Scientist: A protein surface mixes oily side chains with polar groups that water already satisfies, so a binder must cover the first without stranding the second. How can a nanobody do that on this target, an RlpA-like double-psi beta-barrel domain protein from Agaricomycetes? Numbering runs sequentially along each chain, not by an antibody scheme.

The target is MSSHFSHFTLQLIVPLAGLGACGIVNKDTDYIAAVSHLLFDNYPGYKGGNPNNNPMCGRKVTATYKGKSVTVALTDRCEGCAVTDLDFSPSAFNQLADFALGRLSGVTWVWN

The starting nanobody is EVQLVESGGGLVQAGGSLRLSCVASGIILELHIMAWYRQPPGNERDWVATIDGDSTTYADSVKGRFTVSRDNAKNTLYLQMNSLEPEDTATYYCWDFQSLIWGQGTLVTVSS

Predicted complex (target, then binder):
Amino acid sequence: MSSHFSHFTLQLIVPLAGLGACGIVNKDTDYIAAVSHLLFDNYPGYKGGNPNNNPMCGRKVTATYKGKSVTVALTDRCEGCAVTDLDFSPSAFNQLADFALGRLSGVTWVWN
Amino acid sequence: EVQLVESGGGLVQAGGSLRLSCVASGIILELHIMAWYRQPPGNERDWVATIDGDSTTYADSVKGRFTVSRDNAKNTLYLQMNSLEPEDTATYYCWDFQSLIWGQGTLVTVSS
Repeated sequence: MSSHFSHFTLQLIVPLAGLGACGIVNKDTDYIAAVSHLLFDNYPGYKGGNPNNNPMCGRKVTATYKGKSVTVALTDRCEGCAVTDLDFSPSAFNQLADFALGRLSGVTWVWN
Repeated sequence: EVQLVESGGGLVQAGGSLRLSCVASGIILELHIMAWYRQPPGNERDWVATIDGDSTTYADSVKGRFTVSRDNAKNTLYLQMNSLEPEDTATYYCWDFQSLIWGQGTLVTVSS
């Protein structure tokens, strides 16, 4: 279980039927997120090259916002994210807050 | 704030053993994804081993010879290196994936 940090979450809609960095087709109804390129590219044991081989792929994290939590699988890489941002699928975002808010500040998350 | 201090490096004959230590402050090691990397003279930094909770993984070149472990009471990460070869000569670094902080490194020299 990871040390707790206060994080800002930059929420972006995962592209519909989009092939993510992990080689998995990401769907809006899946409980998934993209992690920042800073964490993706530096994940221990990842050698670069084919992003599908990143050991991070499929790893789960739990995010908490104002007493609500959601567990998501990491399946994609976010180039525009700050180091600790997560870019949730709409279904995962809605577990924490109304998707119409678009962006939540003060989300915390931990590696499972 | 986060500090990682490696020790235990030195000169050792081929076939010998060393145990490296990494003392952490500013984080609780048990809650972090921690790794050992090494940088051979004149070469790039290579991943060696990862510890994440109770799970450990190793680079193929060190499997069966190196063991990563953690003493939670001392907040200290260890790398036990057995059956050392001259190709293991490198500066060894402790790395906290979640803070992206490196230690200063400890030099291991394996003589033939």

Colleague: It starts without a reliably placed complex. All structures and outcomes here are computed, not measured.

Scientist: The first trial combines the binder mutations I33Y in CDR1 and F97L in CDR3. Do they reduce binding?

Colleague: Yes, they are predicted to reduce it. One adds an aromatic ring and the other removes one, but neither design docks convincingly, so contacts cannot assign blame.

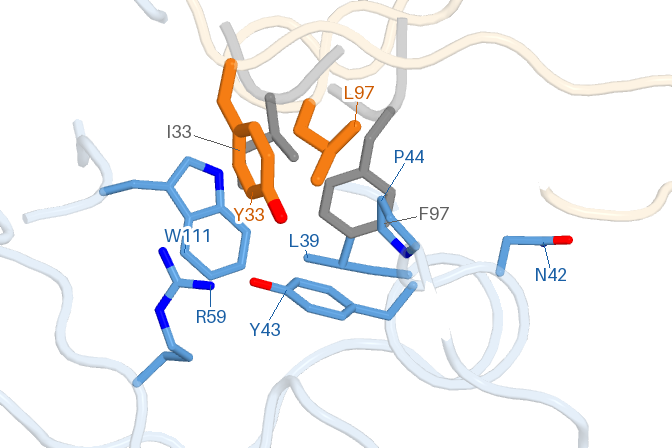
F97L and I33Y near target L39, Y43, P44 and W111, with old side chains gray, new ones orange and target residues blue. Only one of the repeated predictions is pictured each time, with dashes for its possible hydrogen bonds; the description keeps to bonds found in a majority of the models.

Scientist: How does I33Y alone change binding?

Colleague: It erodes predicted binding. A larger, more polar side chain seems unhelpful here, though there is no dependable pose to show why.

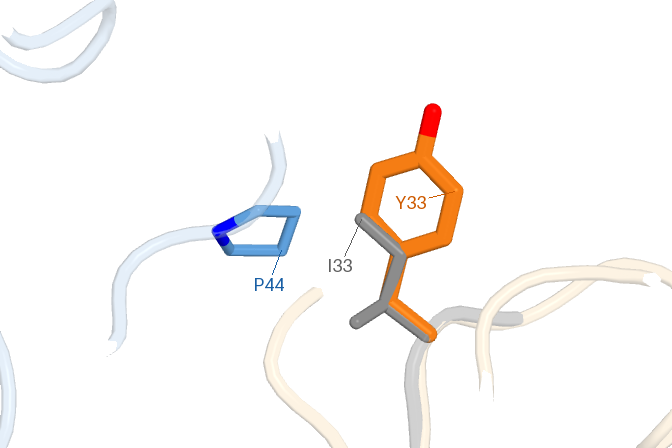
I33Y near target P44, with the old binder laid onto the new pose.

Scientist: Does H32L, also in CDR1, gain or lose affinity?

Colleague: It loses predicted affinity. Leucine trades a polar ring for a purely oily group, and the complex remains too uncertain to explain the loss.

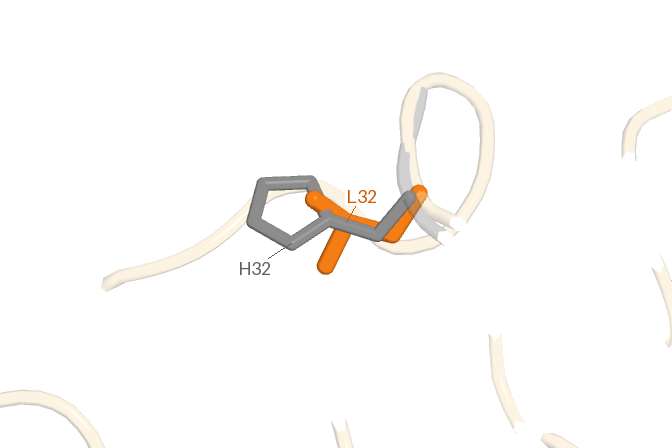
H32L, with the old binder laid onto the new pose and no target residue close enough to draw.

Scientist: Is I28G in CDR1 likely to strengthen binding?

Colleague: No, it is predicted to be about neutral. Glycine removes the side chain and makes no persistent contact with the target. The starting design remains the baseline.

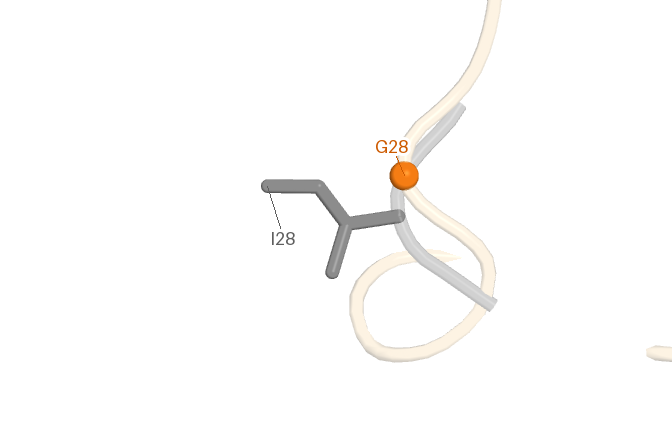
I28G, with no target residue close enough to draw.

Scientist: Tell me whether Q98E with L100F, both in CDR3, affects binding.

Colleague: It seems to: predicted binding weakens. A negative charge and an aromatic ring arrive together, and with no trustworthy pose, I cannot separate their effects.

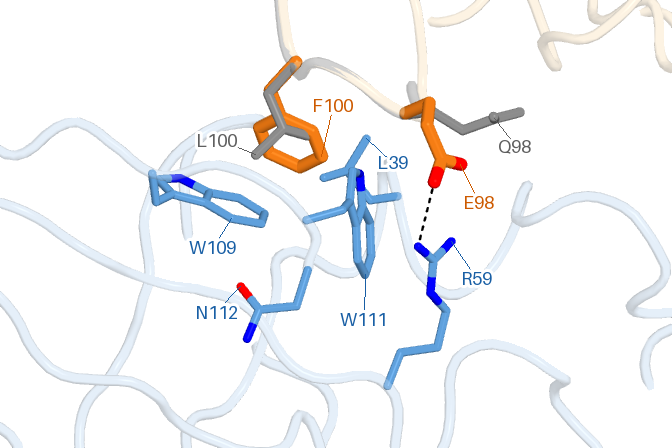
L100F and Q98E near target L39, R59, W109 and W111, with the old binder laid onto the new pose.

Scientist: Imagine a version differing only by M34I in CDR1 and F97L. How would its affinity compare?

Colleague: Predicted affinity is far higher, and this becomes the baseline. A defined complex emerges, with binder L97 resting against target P44 and hydrogen-bonding through its backbone to target W111. Leucine may fit there more easily than a rigid phenyl ring. Binder I34 has no lasting target contact but could help shape the nanobody. Neither mutation earns the credit alone, especially as F97L fared poorly alongside I33Y.

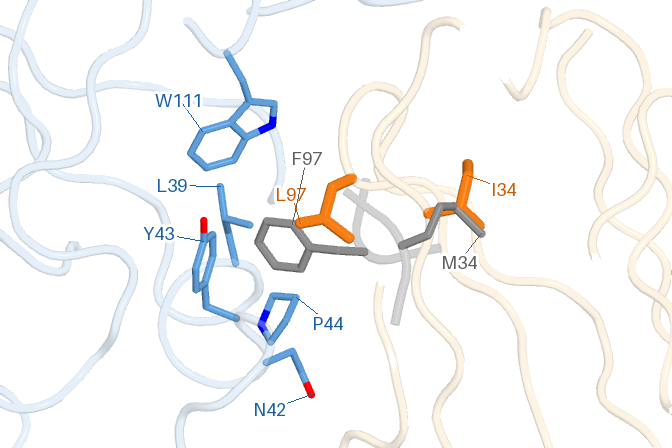
F97L and M34I, with target L39, N42, Y43, P44 and W111.

Scientist: Do L97I and L100H together reduce binding?

Colleague: Yes, sharply, in the prediction. The baseline has L97 against target P44 and L100 against target L39, V83 and T84, whereas the variant has no settled pose. Isoleucine branches closer to the backbone, and histidine brings polarity to a largely oily patch. Either could be responsible.

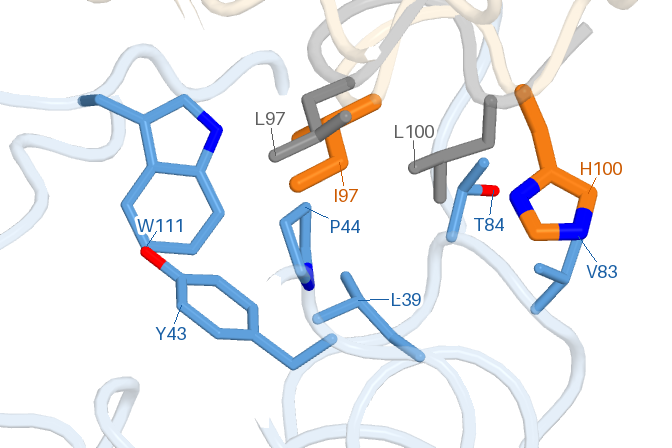
L97I and L100H among target L39, Y43, P44, V83, T84 and W111.

Scientist: How does I28G change binding on this baseline?

Colleague: It boosts predicted binding and is carried forward. Neither residue at position 28 holds a contact with the target, but binder L97 now also lies against target Y43. Glycine may let CDR1 relax and the neighboring CDR3 settle. Since it was neutral in the starting design, its value appears to depend on the rest of the binder.

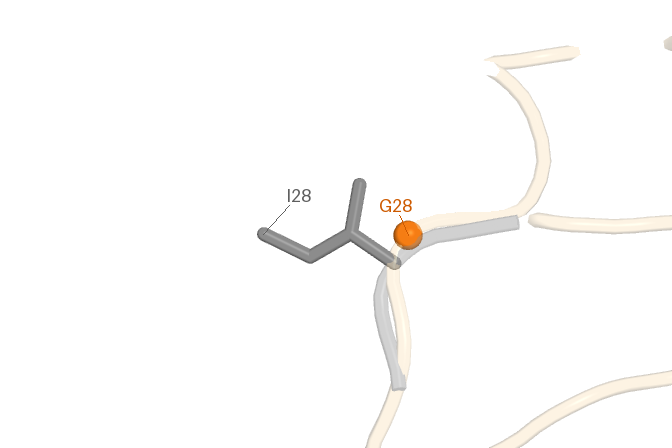
I28G, with no target residue near enough to be shown.

Scientist: Does G26D in CDR1, together with L97T, gain or lose affinity?

Colleague: It loses a great deal of predicted affinity, and the docking becomes unreliable. Binder G26 only grazes target S2, while L97 covers target Y43 and P44. I suspect the smaller, polar threonine covers those rings poorly, but the new aspartate could also contribute.

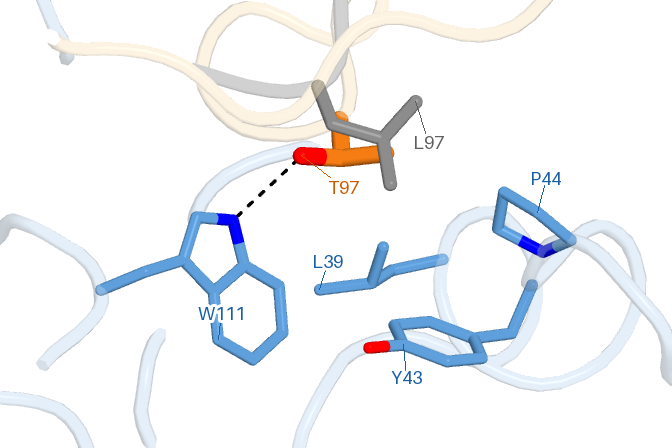
L97T near target L39, Y43, P44 and W111.

Scientist: Is L100V likely to strengthen binding?

Colleague: No, it is predicted to weaken it greatly. Leucine's contacts with target L39, V83 and T84 give way to an uncertain pose. Valine is also hydrophobic but one carbon shorter, which suggests that this patch demands reach and shape as well as oiliness.

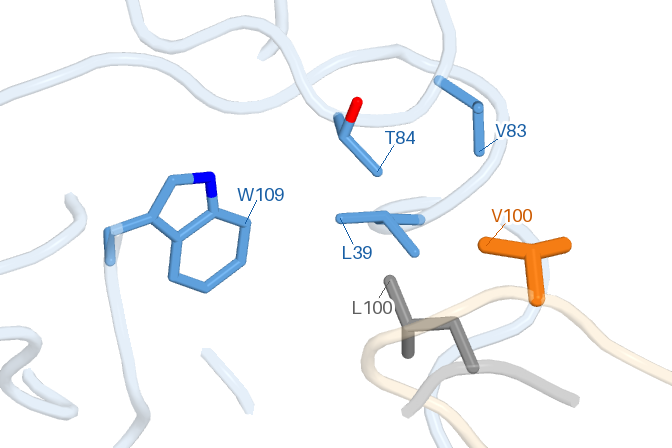
L100V near target L39, V83, T84 and W109.

Scientist: Tell me whether L97E affects binding.

Colleague: It seems to: predicted binding weakens severely, and no convincing complex remains. Glutamate could in principle keep the backbone hydrogen bond to target W111, so the likelier problem is its side chain. Setting a carboxylate against target Y43 and P44 would strip water from a charge with little compensation.

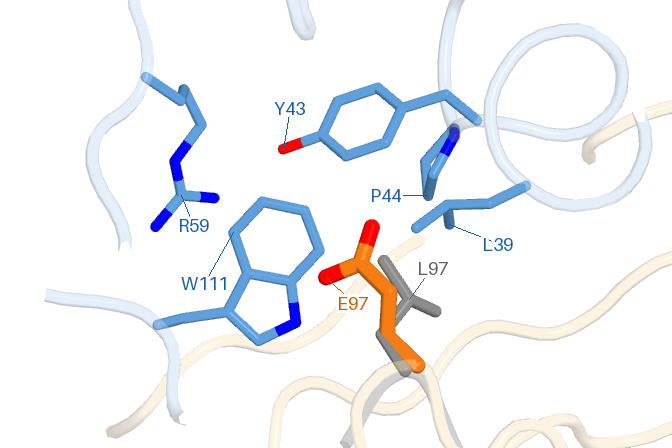
L97E near target L39, Y43, P44, R59 and W111, with the variant laid onto the earlier design's pose.

Scientist: Imagine changing only S99K in CDR3. How would affinity compare?

Colleague: Predicted affinity is lower than the baseline's. Serine brushes target H4 and T84, while lysine lies against target S3 instead. That closer contact offers no opposite charge, and may not repay the cost of restraining a long, flexible side chain.

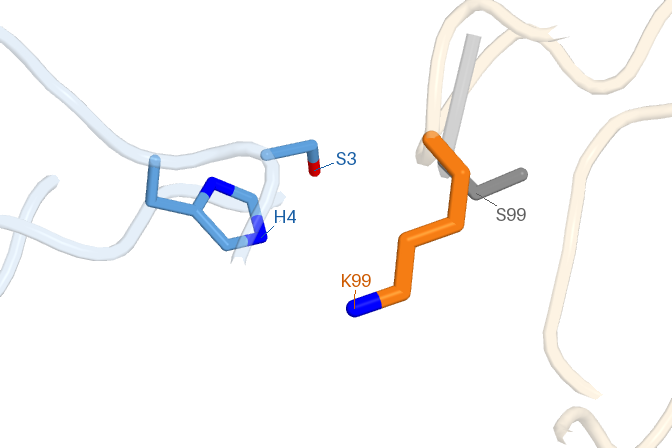
S99K beside target S3 and H4.

Scientist: Does G26T reduce binding?

Colleague: No, predicted binding holds, and the baseline stays as it is. A glancing contact with target S2 becomes an equally light one with target M1. This position seems peripheral, with room for a small side chain.

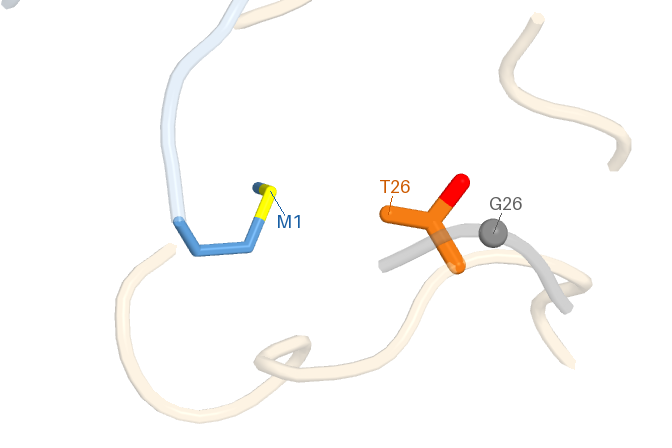
G26T beside target M1.

Scientist: How do T50L in CDR2 and Q98N together change binding?

Colleague: They erode predicted binding. Binder L50 sits more fully against target P44 than threonine does, but position 98 gives up a lot. Q98 lies against target H4 and V110, with a backbone hydrogen bond to H4 and a hydrogen bond to the backbone of target W109. N98 merely skims target S2, S3, H4 and W111. The shorter amide probably cannot reach the W109 strand, although the pairing leaves T50L's own effect unknown.

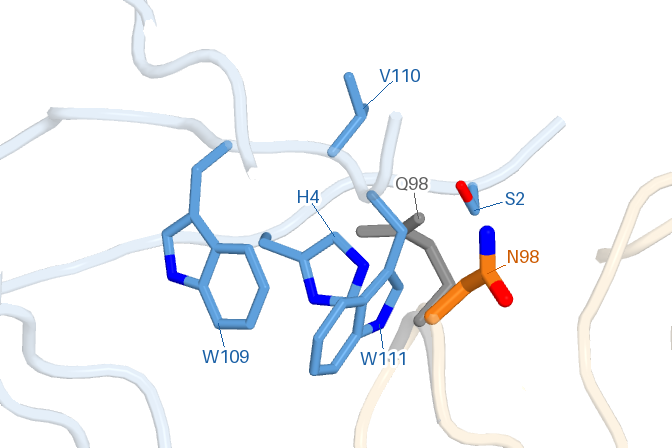
Q98N near target S2, H4, W109, V110 and W111.

Scientist: Does L100Y gain or lose affinity?

Colleague: It loses predicted affinity by a wide margin. The fit against target L39, V83 and T84 disappears along with any reliable pose. Tyrosine may be too bulky and flat, so with valine also faring badly, the patch looks selective for leucine's size and shape.

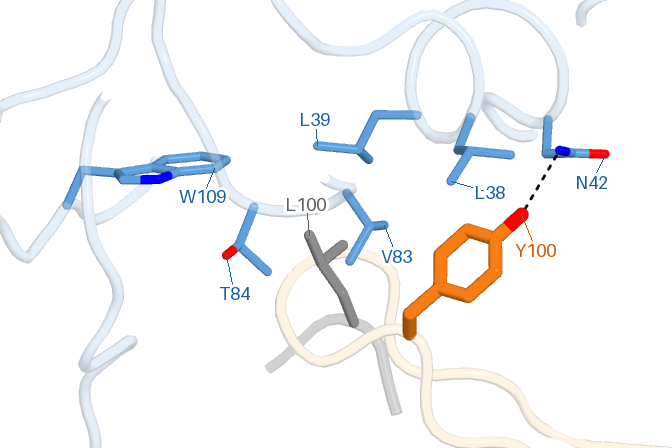
L100Y among target L38, L39, N42, V83, T84 and W109.

Scientist: Is D52E in CDR2 likely to strengthen binding?

Colleague: Yes, the prediction favors it, and it joins the baseline. Aspartate has no consistent partner on the target, whereas glutamate forms a salt bridge with target R59. The charge is unchanged, so the extra methylene probably supplies the necessary reach.

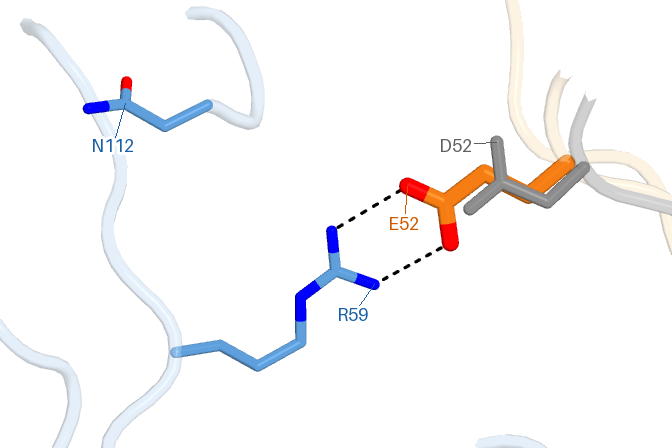
D52E near target R59 and N112.

Scientist: Tell me whether L100R affects binding.

Colleague: It seems to: predicted binding weakens drastically, and the binder no longer docks with any certainty. Arginine would bring a long, charged side chain to where leucine nestles against target L39, V83 and T84, a likely mismatch in both shape and polarity.

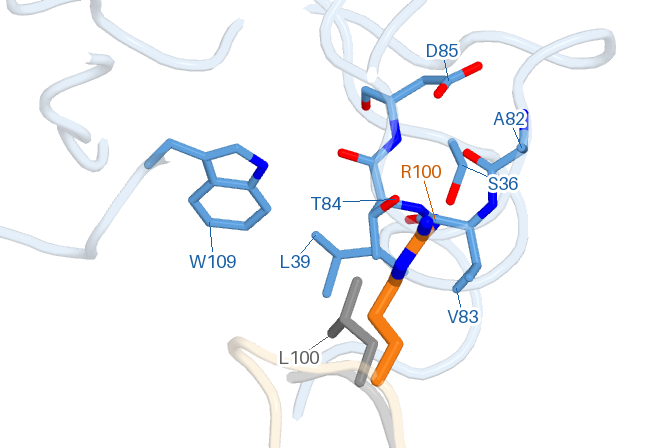
L100R near target L39, V83, T84 and D85, with the variant laid onto the earlier design's pose.

Scientist: Which design comes out best overall?

Colleague: The one carrying I28G, M34I, D52E and F97L. It is predicted to bind far better than the start, with a confidently modelled interface.

Its sequence is EVQLVESGGGLVQAGGSLRLSCVASGIGLELHIIAWYRQPPGNERDWVATIEGDSTTYADSVKGRFTVSRDNAKNTLYLQMNSLEPEDTATYYCWDLQSLIWGQGTLVTVSS

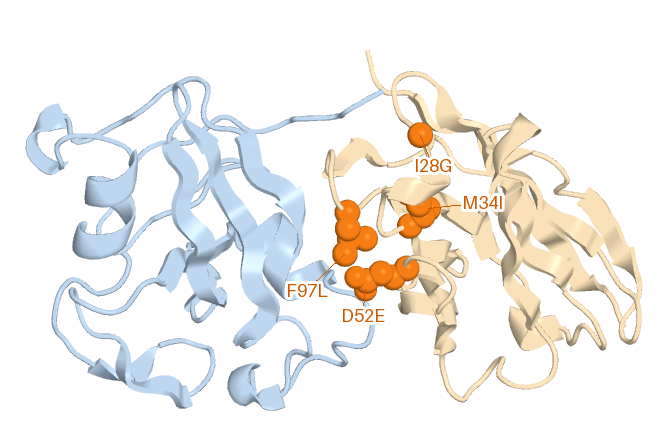
The final complex, with the target pale blue, the binder pale orange and the side chains that differ from the start as orange spheres.

Scientist: So what does this target want from a binder?

Colleague: The predictions favor a closely fitted, mostly hydrophobic CDR3. Binder L97 covers target Y43 and P44 and hydrogen-bonds through its backbone to W111, while binder L100 fits target L39, V83 and T84. Between them, binder Q98 lies against target V110 and hydrogen-bonds to the backbone of target W109 and W111, a role that appears to suit a long, neutral amide. At position 52, they favor an acid long enough to reach target R59.

Other binder residues surround that core, though most are never varied. I33 meets target W111, T50 meets P44, and W95 meets L39 and N42. From the framework, W47 covers target P44 and G45, W102 leans on target N42, and Y37 hydrogen-bonds to that residue's backbone. Off the interface, the predictions favor glycine at 28 in the design that carries I34 and L97.

They argue against tyrosine at 33 and leucine at 32, at least in the starting design, against lysine at 99 and, less certainly, against shortening Q98. Above all, they favor keeping charge away from positions 97 and 100, and avoiding a smaller or bulkier replacement for L100.